Designing a minibinder against a Streptomyces thioredoxin domain-containing protein

The surface that the binder covers is built mostly from helices near the target's C-terminus, joined by a short loop. Acidic side chains are plentiful here, with exposed hydrophobic ones between them. The target is a thioredoxin domain-containing protein from Streptomyces, possibly one domain of it, and the binder is a 65-residue minibinder with two helices.

Target sequence: MSDSTITPASPVVLEAWFDLQCPDCFQALDDVRALREKYGDRIDVQLRHFPLEKNKHAYAAAQAAEEAAEQGKDWPYVEALLARTADLRDRGEPVLLEVAAELGLDAEEFDTALIDGRHLLTVDADQAEGKAIKVTGTPTYVVAGERLDGGKSQEGLRARIEEIVDRLLAGDAAY

Starting binder sequence: STAEIREAARQFFRGLSQLYFYFRRRADDDDDDDDGDDNARAAEIVLELIEYFRERFRAYLRRHR

Predicted complex (target, then binder):
Amino acid sequence: MSDSTITPASPVVLEAWFDLQCPDCFQALDDVRALREKYGDRIDVQLRHFPLEKNKHAYAAAQAAEEAAEQGKDWPYVEALLARTADLRDRGEPVLLEVAAELGLDAEEFDTALIDGRHLLTVDADQAEGKAIKVTGTPTYVVAGERLDGGKSQEGLRARIEEIVDRLLAGDAAY
Amino acid sequence: STAEIREAARQFFRGLSQLYFYFRRRADDDDDDDDGDDNARAAEIVLELIEYFRERFRAYLRRHR
């Protein structure tokens, strides 16, 4: 039996507070991918919704990502959608359905979910929590209670995340 | 037709969602007084309406698949 079948302590949770119409969140996917490659099962990157009011279709996009997650393709949907932020800005809801179809999701159920607001409360609760912890822009990361953003640039943000994760995995987390 | 019902529902729920966010944003902006409480109550009422009509819409779709 390989050591990979022995489950260690719980993974480090990294919350990624994203707006799915935000081009900076598309840029952030490189960091998410790199972090997953480096830490494997020792990190759990969780999407948290923070739709910005200036992004007209971001709230609908967040609900679409929740439906994609329910159908088993959360991050593939998020990645595909973020690659089309200009298209989403310009065309809105049809883009959400096109991405779902490209991923082979259940188109009729996906459309129904976009109509009936079934994910509205989940997205709204995320946004409210984000405001409560002072998320003001996207992308913003939260790990070990520390809120991290890049301001006008994401330079160094991944390195800071890795520093914190490395300390937690080494058991250096202070009281 | 089912397509016509879906389009009508889309506009209906879009309107309700816009109304919900109207009150929720006002509740957030007015947290420091009684107007915030009224807006929070209005948002909750709209949310209850959304939930109620969602169930009816989904039941309709199940019967007409």

All structures and outcomes here are model predictions, and none has been checked by experiment. Each variant is built on and compared with the reference, the best design so far, which is initially the starting binder. Substitutions always belong to the binder.

1. What happens when R6L, L47F, R54Y and L61F are made together? Prediction: the variant is strongly disfavored by the calculation. In the reference, binder R6 forms salt bridges with target E108 and D111, and binder R54 hydrogen bonds to the backbone of target D116 and G117. L47 grazes target L120 and L121, while L61 rests on target T112. The variant has no reliable pose. Removing positive charge from an acidic interface is a plausible cause, though the enlarged hydrophobic residues may also matter.

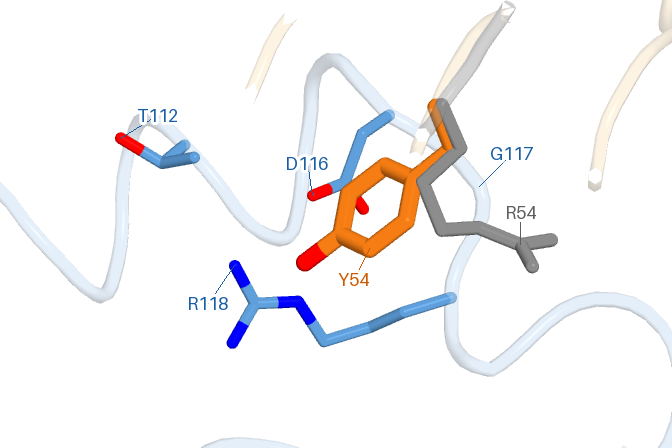
R54Y, laid onto the reference pose near target T112, D116, G117 and R118, with the old side chain gray, the new one orange and target residues blue. Throughout, dashed lines are the polar contacts of just the one model drawn; only those that persist from model to model count as bonds in the text.

2. How does the binder fare with F21Y and R54F? Prediction: it is expected to bind much worse. F21, on the first helix, lies against target Y59, and tyrosine adds a hydroxyl there. On the second helix, a phenylalanine side chain cannot donate the hydrogen bonds that R54 offers the target's loop. The model finds no convincing placement, and the two effects cannot be separated.

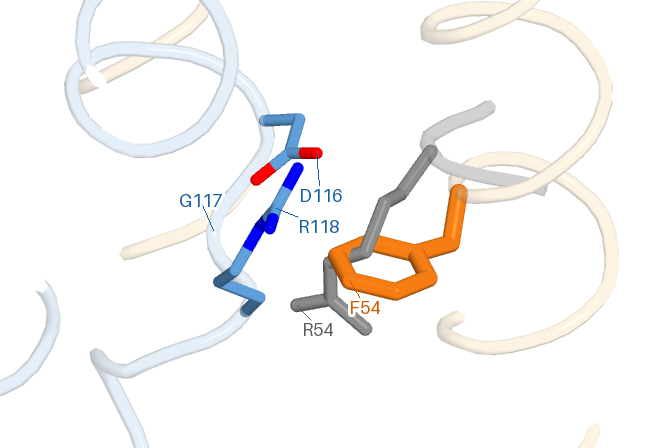
R54F beside target D116, G117 and R118.

3. What does F21E do alone? Prediction: it is expected to reduce affinity sharply. The ring that touches target Y59 gives way to a carboxylate near acidic E53 and D124 of the target, and the pose becomes uncertain. Lost hydrophobic contact and charge repulsion are both reasonable explanations.

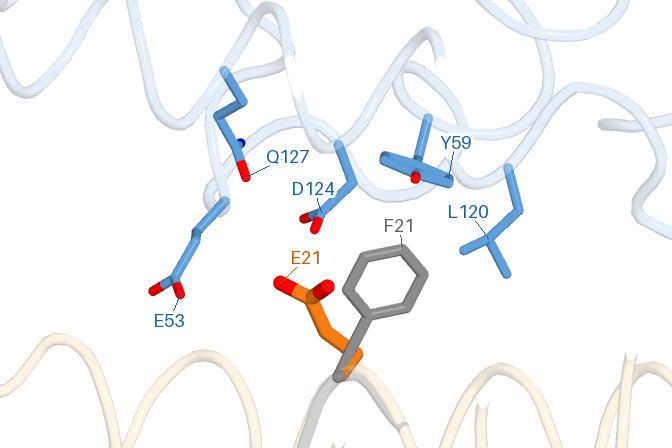
F21E, laid onto the reference pose among target E53, Y59, L120, D124 and Q127.

4. What follows from Y20W with R25S? Prediction: the pair is highly damaging in the model. Binder Y20 lies against target L120 and D124 and hydrogen bonds to the latter, whereas tryptophan touches L121 instead. Serine gives up the salt bridge between R25 and target E53. The binder shifts, and its F13 leaves target I115. Losing these polar anchors may let it slide.

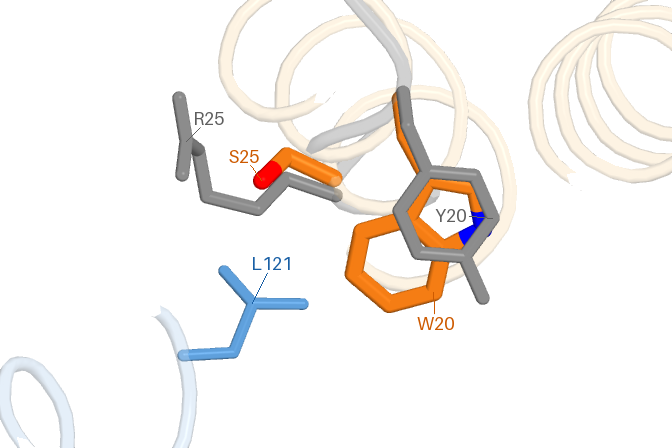
Y20W and R25S with target L121, the old binder laid onto the new pose.

5. What is the effect of R54Q and F57N, both on the second helix? Prediction: they are expected to diminish binding greatly. Glutamine keeps the hydrogen bond to the backbone of target G117 but not that to D116. Asparagine trades the ring's packing on target I115 for a backbone hydrogen bond. The pose moves, breaking the salt bridges from binder R10 to D111 and from R14 to E93. These smaller polar residues seem unable to hold the original arrangement.

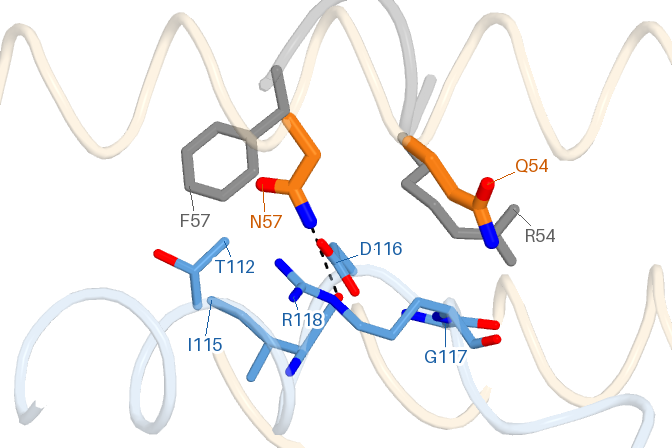
R54Q and F57N near target T112, I115, D116, G117 and R118.

6. How do R10K, F21K, R54E and L61M perform together? Prediction: the calculation disfavors them by a wide margin. K10 retains the salt bridge to target E93 but loses D111, K21 leaves Y59 to pair with D124, and M61 still touches T112. E54 contacts only target R118, plausibly because its negative charge suits that residue better than D116. In the shifted pose, binder F13 also loses I115, so a new salt bridge need not mean a better interface.

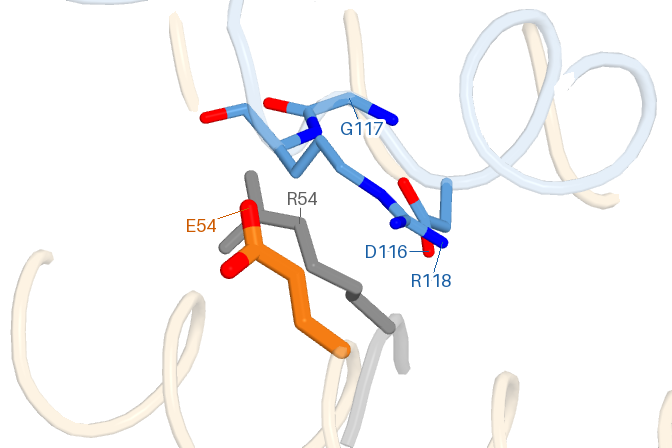
R54E next to target D116, G117 and R118.

7. What comes of R6E, Y20Q, R24Q and R54Y? Prediction: the variant is expected to bind far worse. R6E puts negative charge where arginine pairs with target E108 and D111. The Y20 and R24 side chains that hold target D124 are both replaced, as is the arginine at the loop. No dependable pose emerges, perhaps because the whole length of the interface is disturbed.

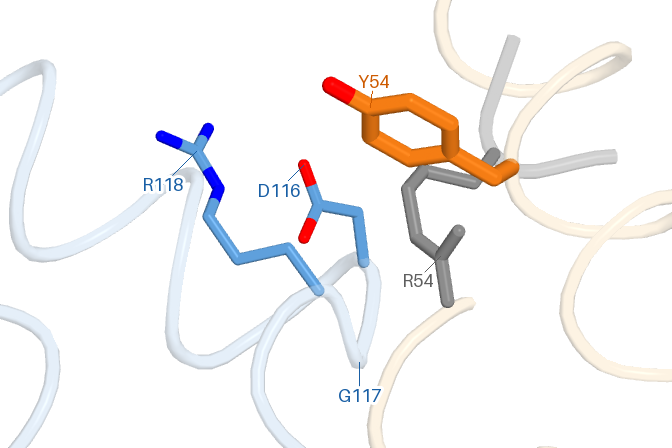
R54Y, laid onto the reference pose by target D116, G117 and R118.

8. What about F57N combined with R65T? Prediction: a large loss of affinity is expected. The ring against target I115 and D116 is removed, along with the salt bridge from the binder's terminal arginine to E109. The model cannot settle on a placement. F57N also appears in variant 5, which suggests that the ring matters without isolating its role.

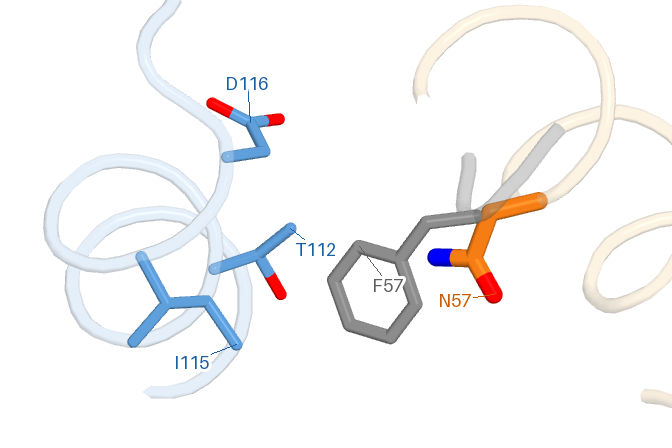
F57N near target T112, I115 and D116.

9. Where do A9V, R14F, F21M and R54K lead? Prediction: the combination is severely damaging in the calculation. Valine adds bulk where A9 just brushes target I115, R14F removes a salt bridge to E93, and methionine replaces the ring on Y59. Lysine keeps the charge at 54 but lacks arginine's broad hydrogen-bonding group. With no trustworthy pose, the cause stays unresolved.

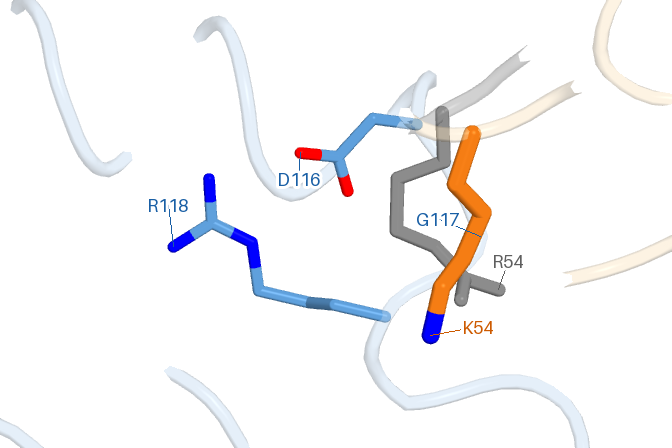
R54K alongside target D116, G117 and R118.

10. What does the single substitution F13Y change? Prediction: it is expected to diminish binding drastically. Binder F13 sits against target I115 and D116, and with just a hydroxyl added the complex is no longer modelled with confidence. The site may lack room for that oxygen, or bury it without a hydrogen-bond partner.

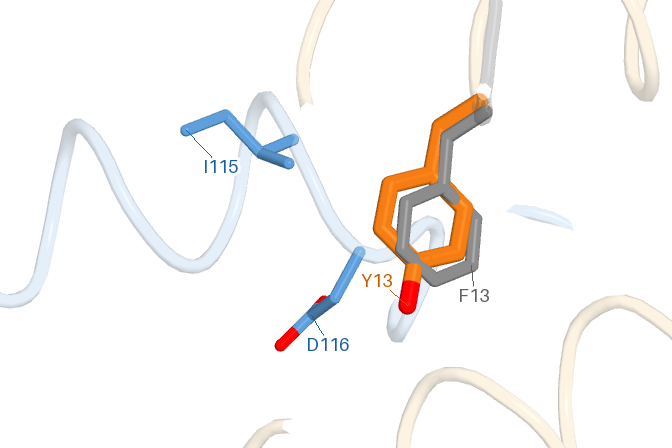
F13Y, laid onto the reference pose against target I115 and D116.

11. How does A9I fare by itself? Prediction: the variant is expected to bind worse. Isoleucine presses against target I115, which alanine only skims. But the binder moves, and F13 loses I115, R6 loses its hydrogen bond to T112, and R10 loses its salt bridge to D111. Despite new contacts farther along the helix, the larger residue appears to act as a wedge.

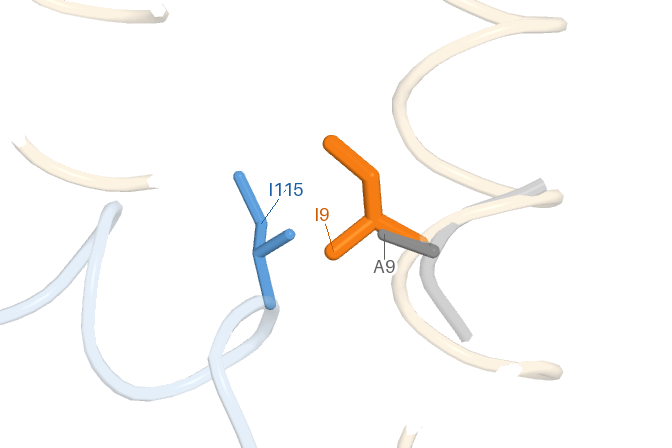
A9I with target I115, the old binder laid onto the new pose.

12. What results from Y20N and R25K? Prediction: they are disfavored by the calculation. Neither new residue keeps a lasting contact, so the tyrosine's hold on target L120 and D124 and the arginine's bridge to E53 both disappear. The pose shifts, and binder R10 and R14 lose salt bridges too. Preserving the charge at 25 does not preserve its contact here.

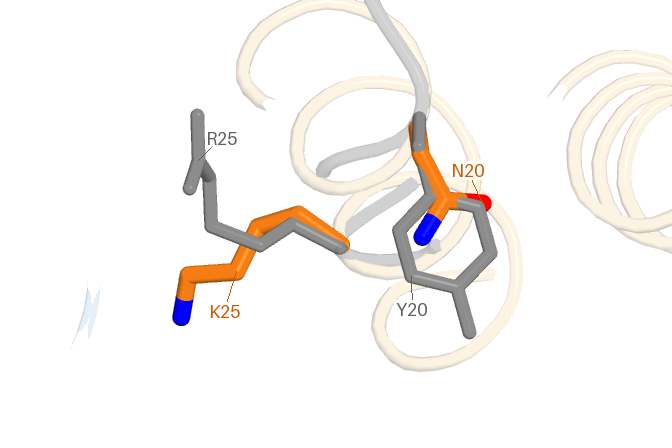
Y20N and R25K, the old binder laid onto the new pose, with no target residue near enough to draw.

13. And Y20M on its own? Prediction: it is expected to reduce affinity substantially. Like tryptophan earlier, methionine touches target L121 instead of L120 and D124, and the binder moves. Every replacement at 20 loses the hydrogen bond to D124, suggesting that tyrosine's ring and hydroxyl together set the binder's position. The contacts do not explain why variant 12 suffers less.

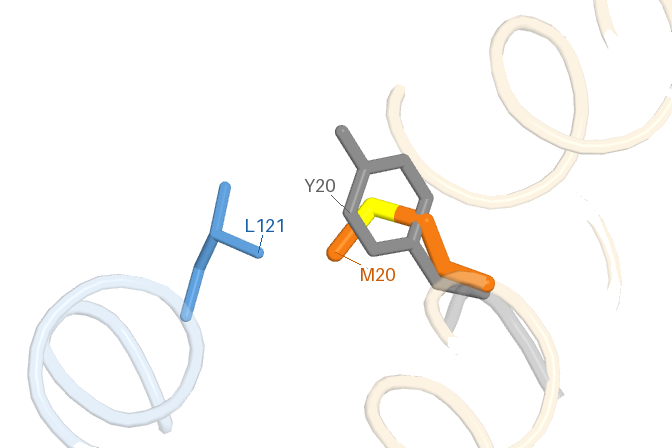
Y20M with target L121, the old binder laid onto the new pose.

14. What does S17M do in the middle of the first helix? Prediction: it is expected to enhance affinity. Serine scarcely reaches target L120, while methionine extends to lie against G117. Because glycine has no side chain, it probably leaves space that a flexible nonpolar residue can fill. Binder R54 and R58 gain salt bridges to D116 and E109 respectively, although F57 and R58 stop packing against D116. This variant becomes the reference.

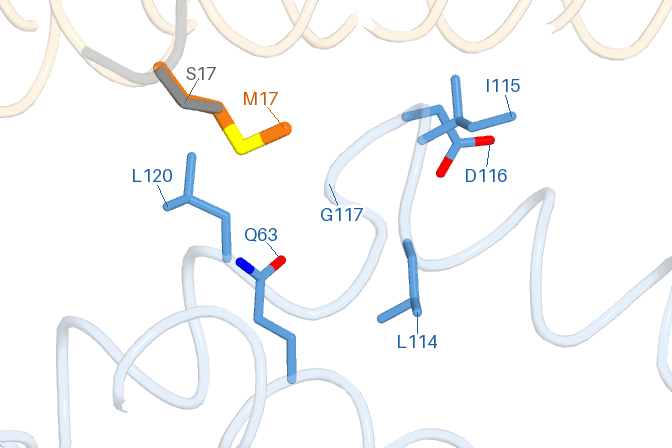
S17M amid target Q63, L114, I115, D116, G117 and L120.

15. With M17 in place, what do R6I and R54E do? Prediction: the variant is expected to bind much worse. Isoleucine cannot reproduce the salt bridges to target E108 and D111 or the hydrogen bond to T112. Glutamate would likely repel D116, with which R54 now pairs. No credible pose is found, consistent with a need for one or both arginines.

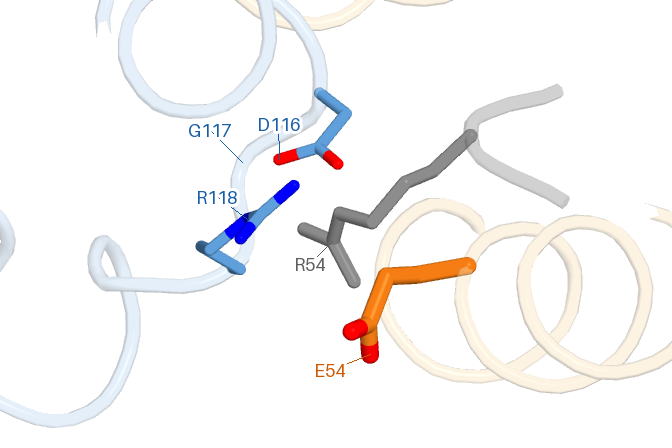
R54E close to target D116, G117 and R118.

16. What is the outcome of F21I with A27E? Prediction: the pair is advantageous in the model. F21 touches target Y59 and L120 in this reference, and isoleucine keeps Y59 while binder M17 picks up L120. Position 27 has no lasting target contact before or after. A compact hydrophobic residue at 21 may fit better beside the methionine, but an indirect effect of E27 cannot be excluded. Both substitutions enter the reference.

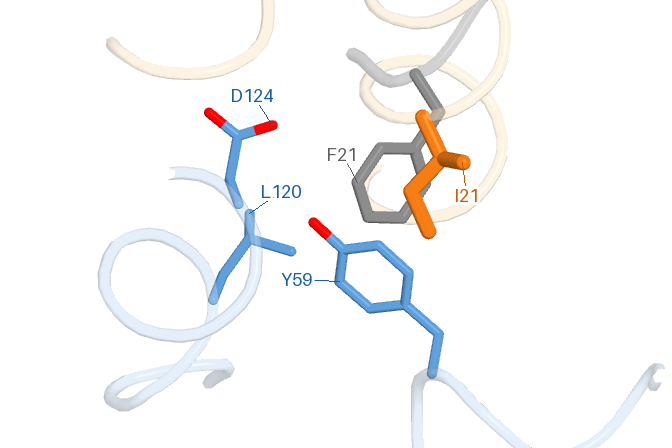
F21I near target Y59, L120 and D124.

17. How do R54K and F57Y, both conservative, compare with that reference? Prediction: they are expected to diminish binding. Tyrosine still rests on target I115. Lysine touches D116 but loses the backbone hydrogen bonds to D116 and G117, and binder L61 leaves T112. The missing bonds suggest that charge alone is insufficient at 54, though the tyrosine may contribute.

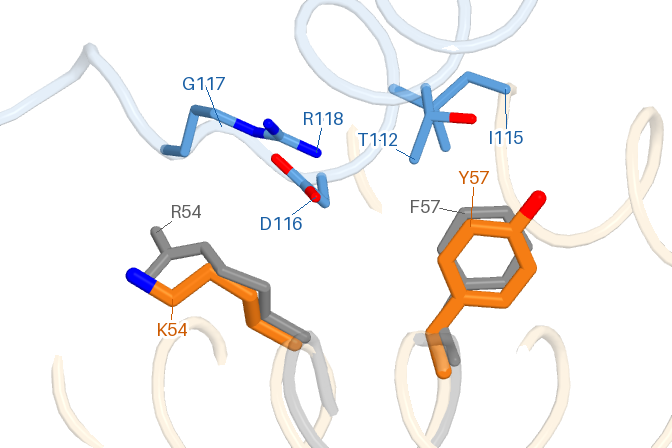
R54K and F57Y with target T112, I115, D116, G117 and R118.

18. What happens with D30S, G36A, L47A and R56Q? Prediction: the variant is favored by the calculation. Only position 47 contacts the target, touching L121 as either leucine or alanine. Binder Y20 now reaches L121 too, and salt bridges from R25 to E53 and D28 to K131 return, while L61 loses T112. Alanine at 47 may make room, and alanine at 36 may steady the second helix, but no substitution is isolated. All four are carried into the reference.

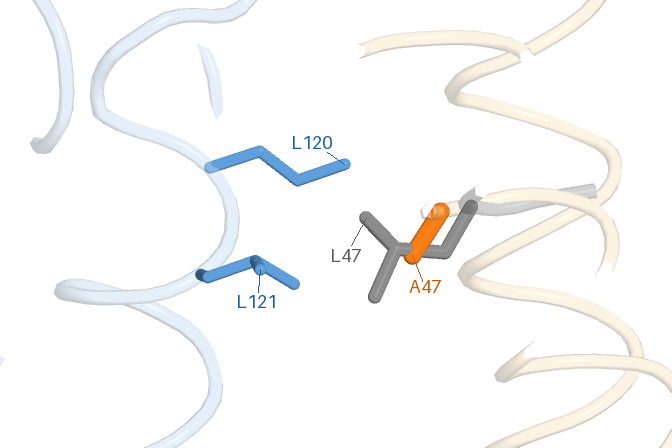
L47A beside target L120 and L121.

19. What do R10Q, R14M, R25Y and R54E bring? Prediction: they are expected to reduce affinity greatly. The replaced arginines form salt bridges with the target: R10 with E93 and D111, R14 with E93, R25 with E53, and R54 with D116. Without them the pose is undetermined, probably because so much charge complementarity is gone.

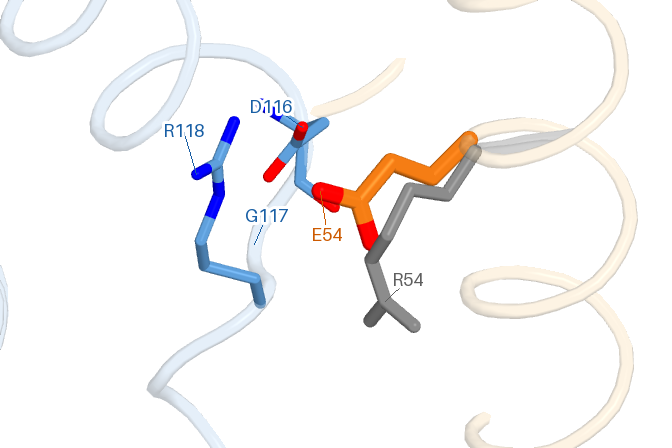
R54E, laid onto the reference pose near target D116, G117 and R118.

The best design overall is variant 18, carrying S17M, F21I, A27E, D30S, G36A, L47A and R56Q. It is predicted to bind far better than the starting binder, and its interface is modelled with confidence.

Final binder sequence: STAEIREAARQFFRGLMQLYIYFRRREDDSDDDDDADDNARAAEIVAELIEYFREQFRAYLRRHR

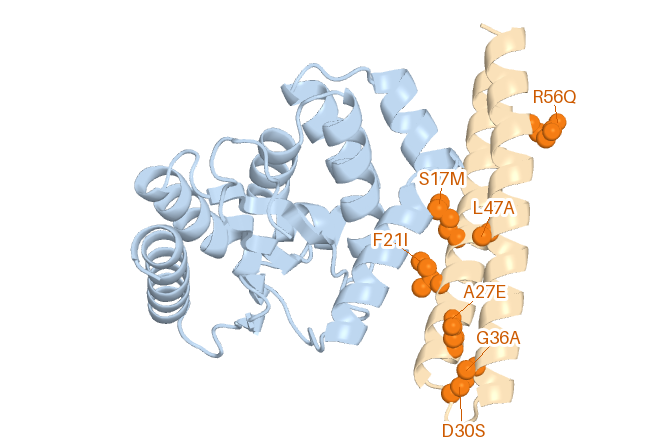
The final complex, with the target pale blue, the binder pale orange and side chains that differ from the start as orange spheres.

Against this target, the predictions favor a closely fitted hydrophobic core. Binder F13 and F57 cover target I115, a flexible methionine at 17 lies over G117 and L120, and a nonpolar residue such as isoleucine at 21 meets Y59 and L120. Tyrosine is preferred at 20, where it contacts L120 and L121 and hydrogen bonds to D124. Alanine suits position 9 and suffices at 47.

Around that core, the predictions favor arginines facing the target's acids: R6 and R10 at D111, R10 and R14 at E93, R24 at D124, R25 at E53, and R54 at D116 and the loop backbone. Binder D28 complements target K131. The evidence for the arginines is collective, since none is replaced alone. The calculations argue against stripping or reversing their charges, and against added bulk at 9, a hydroxyl on the ring at 13, the loss of tyrosine at 20, or an acid at 21.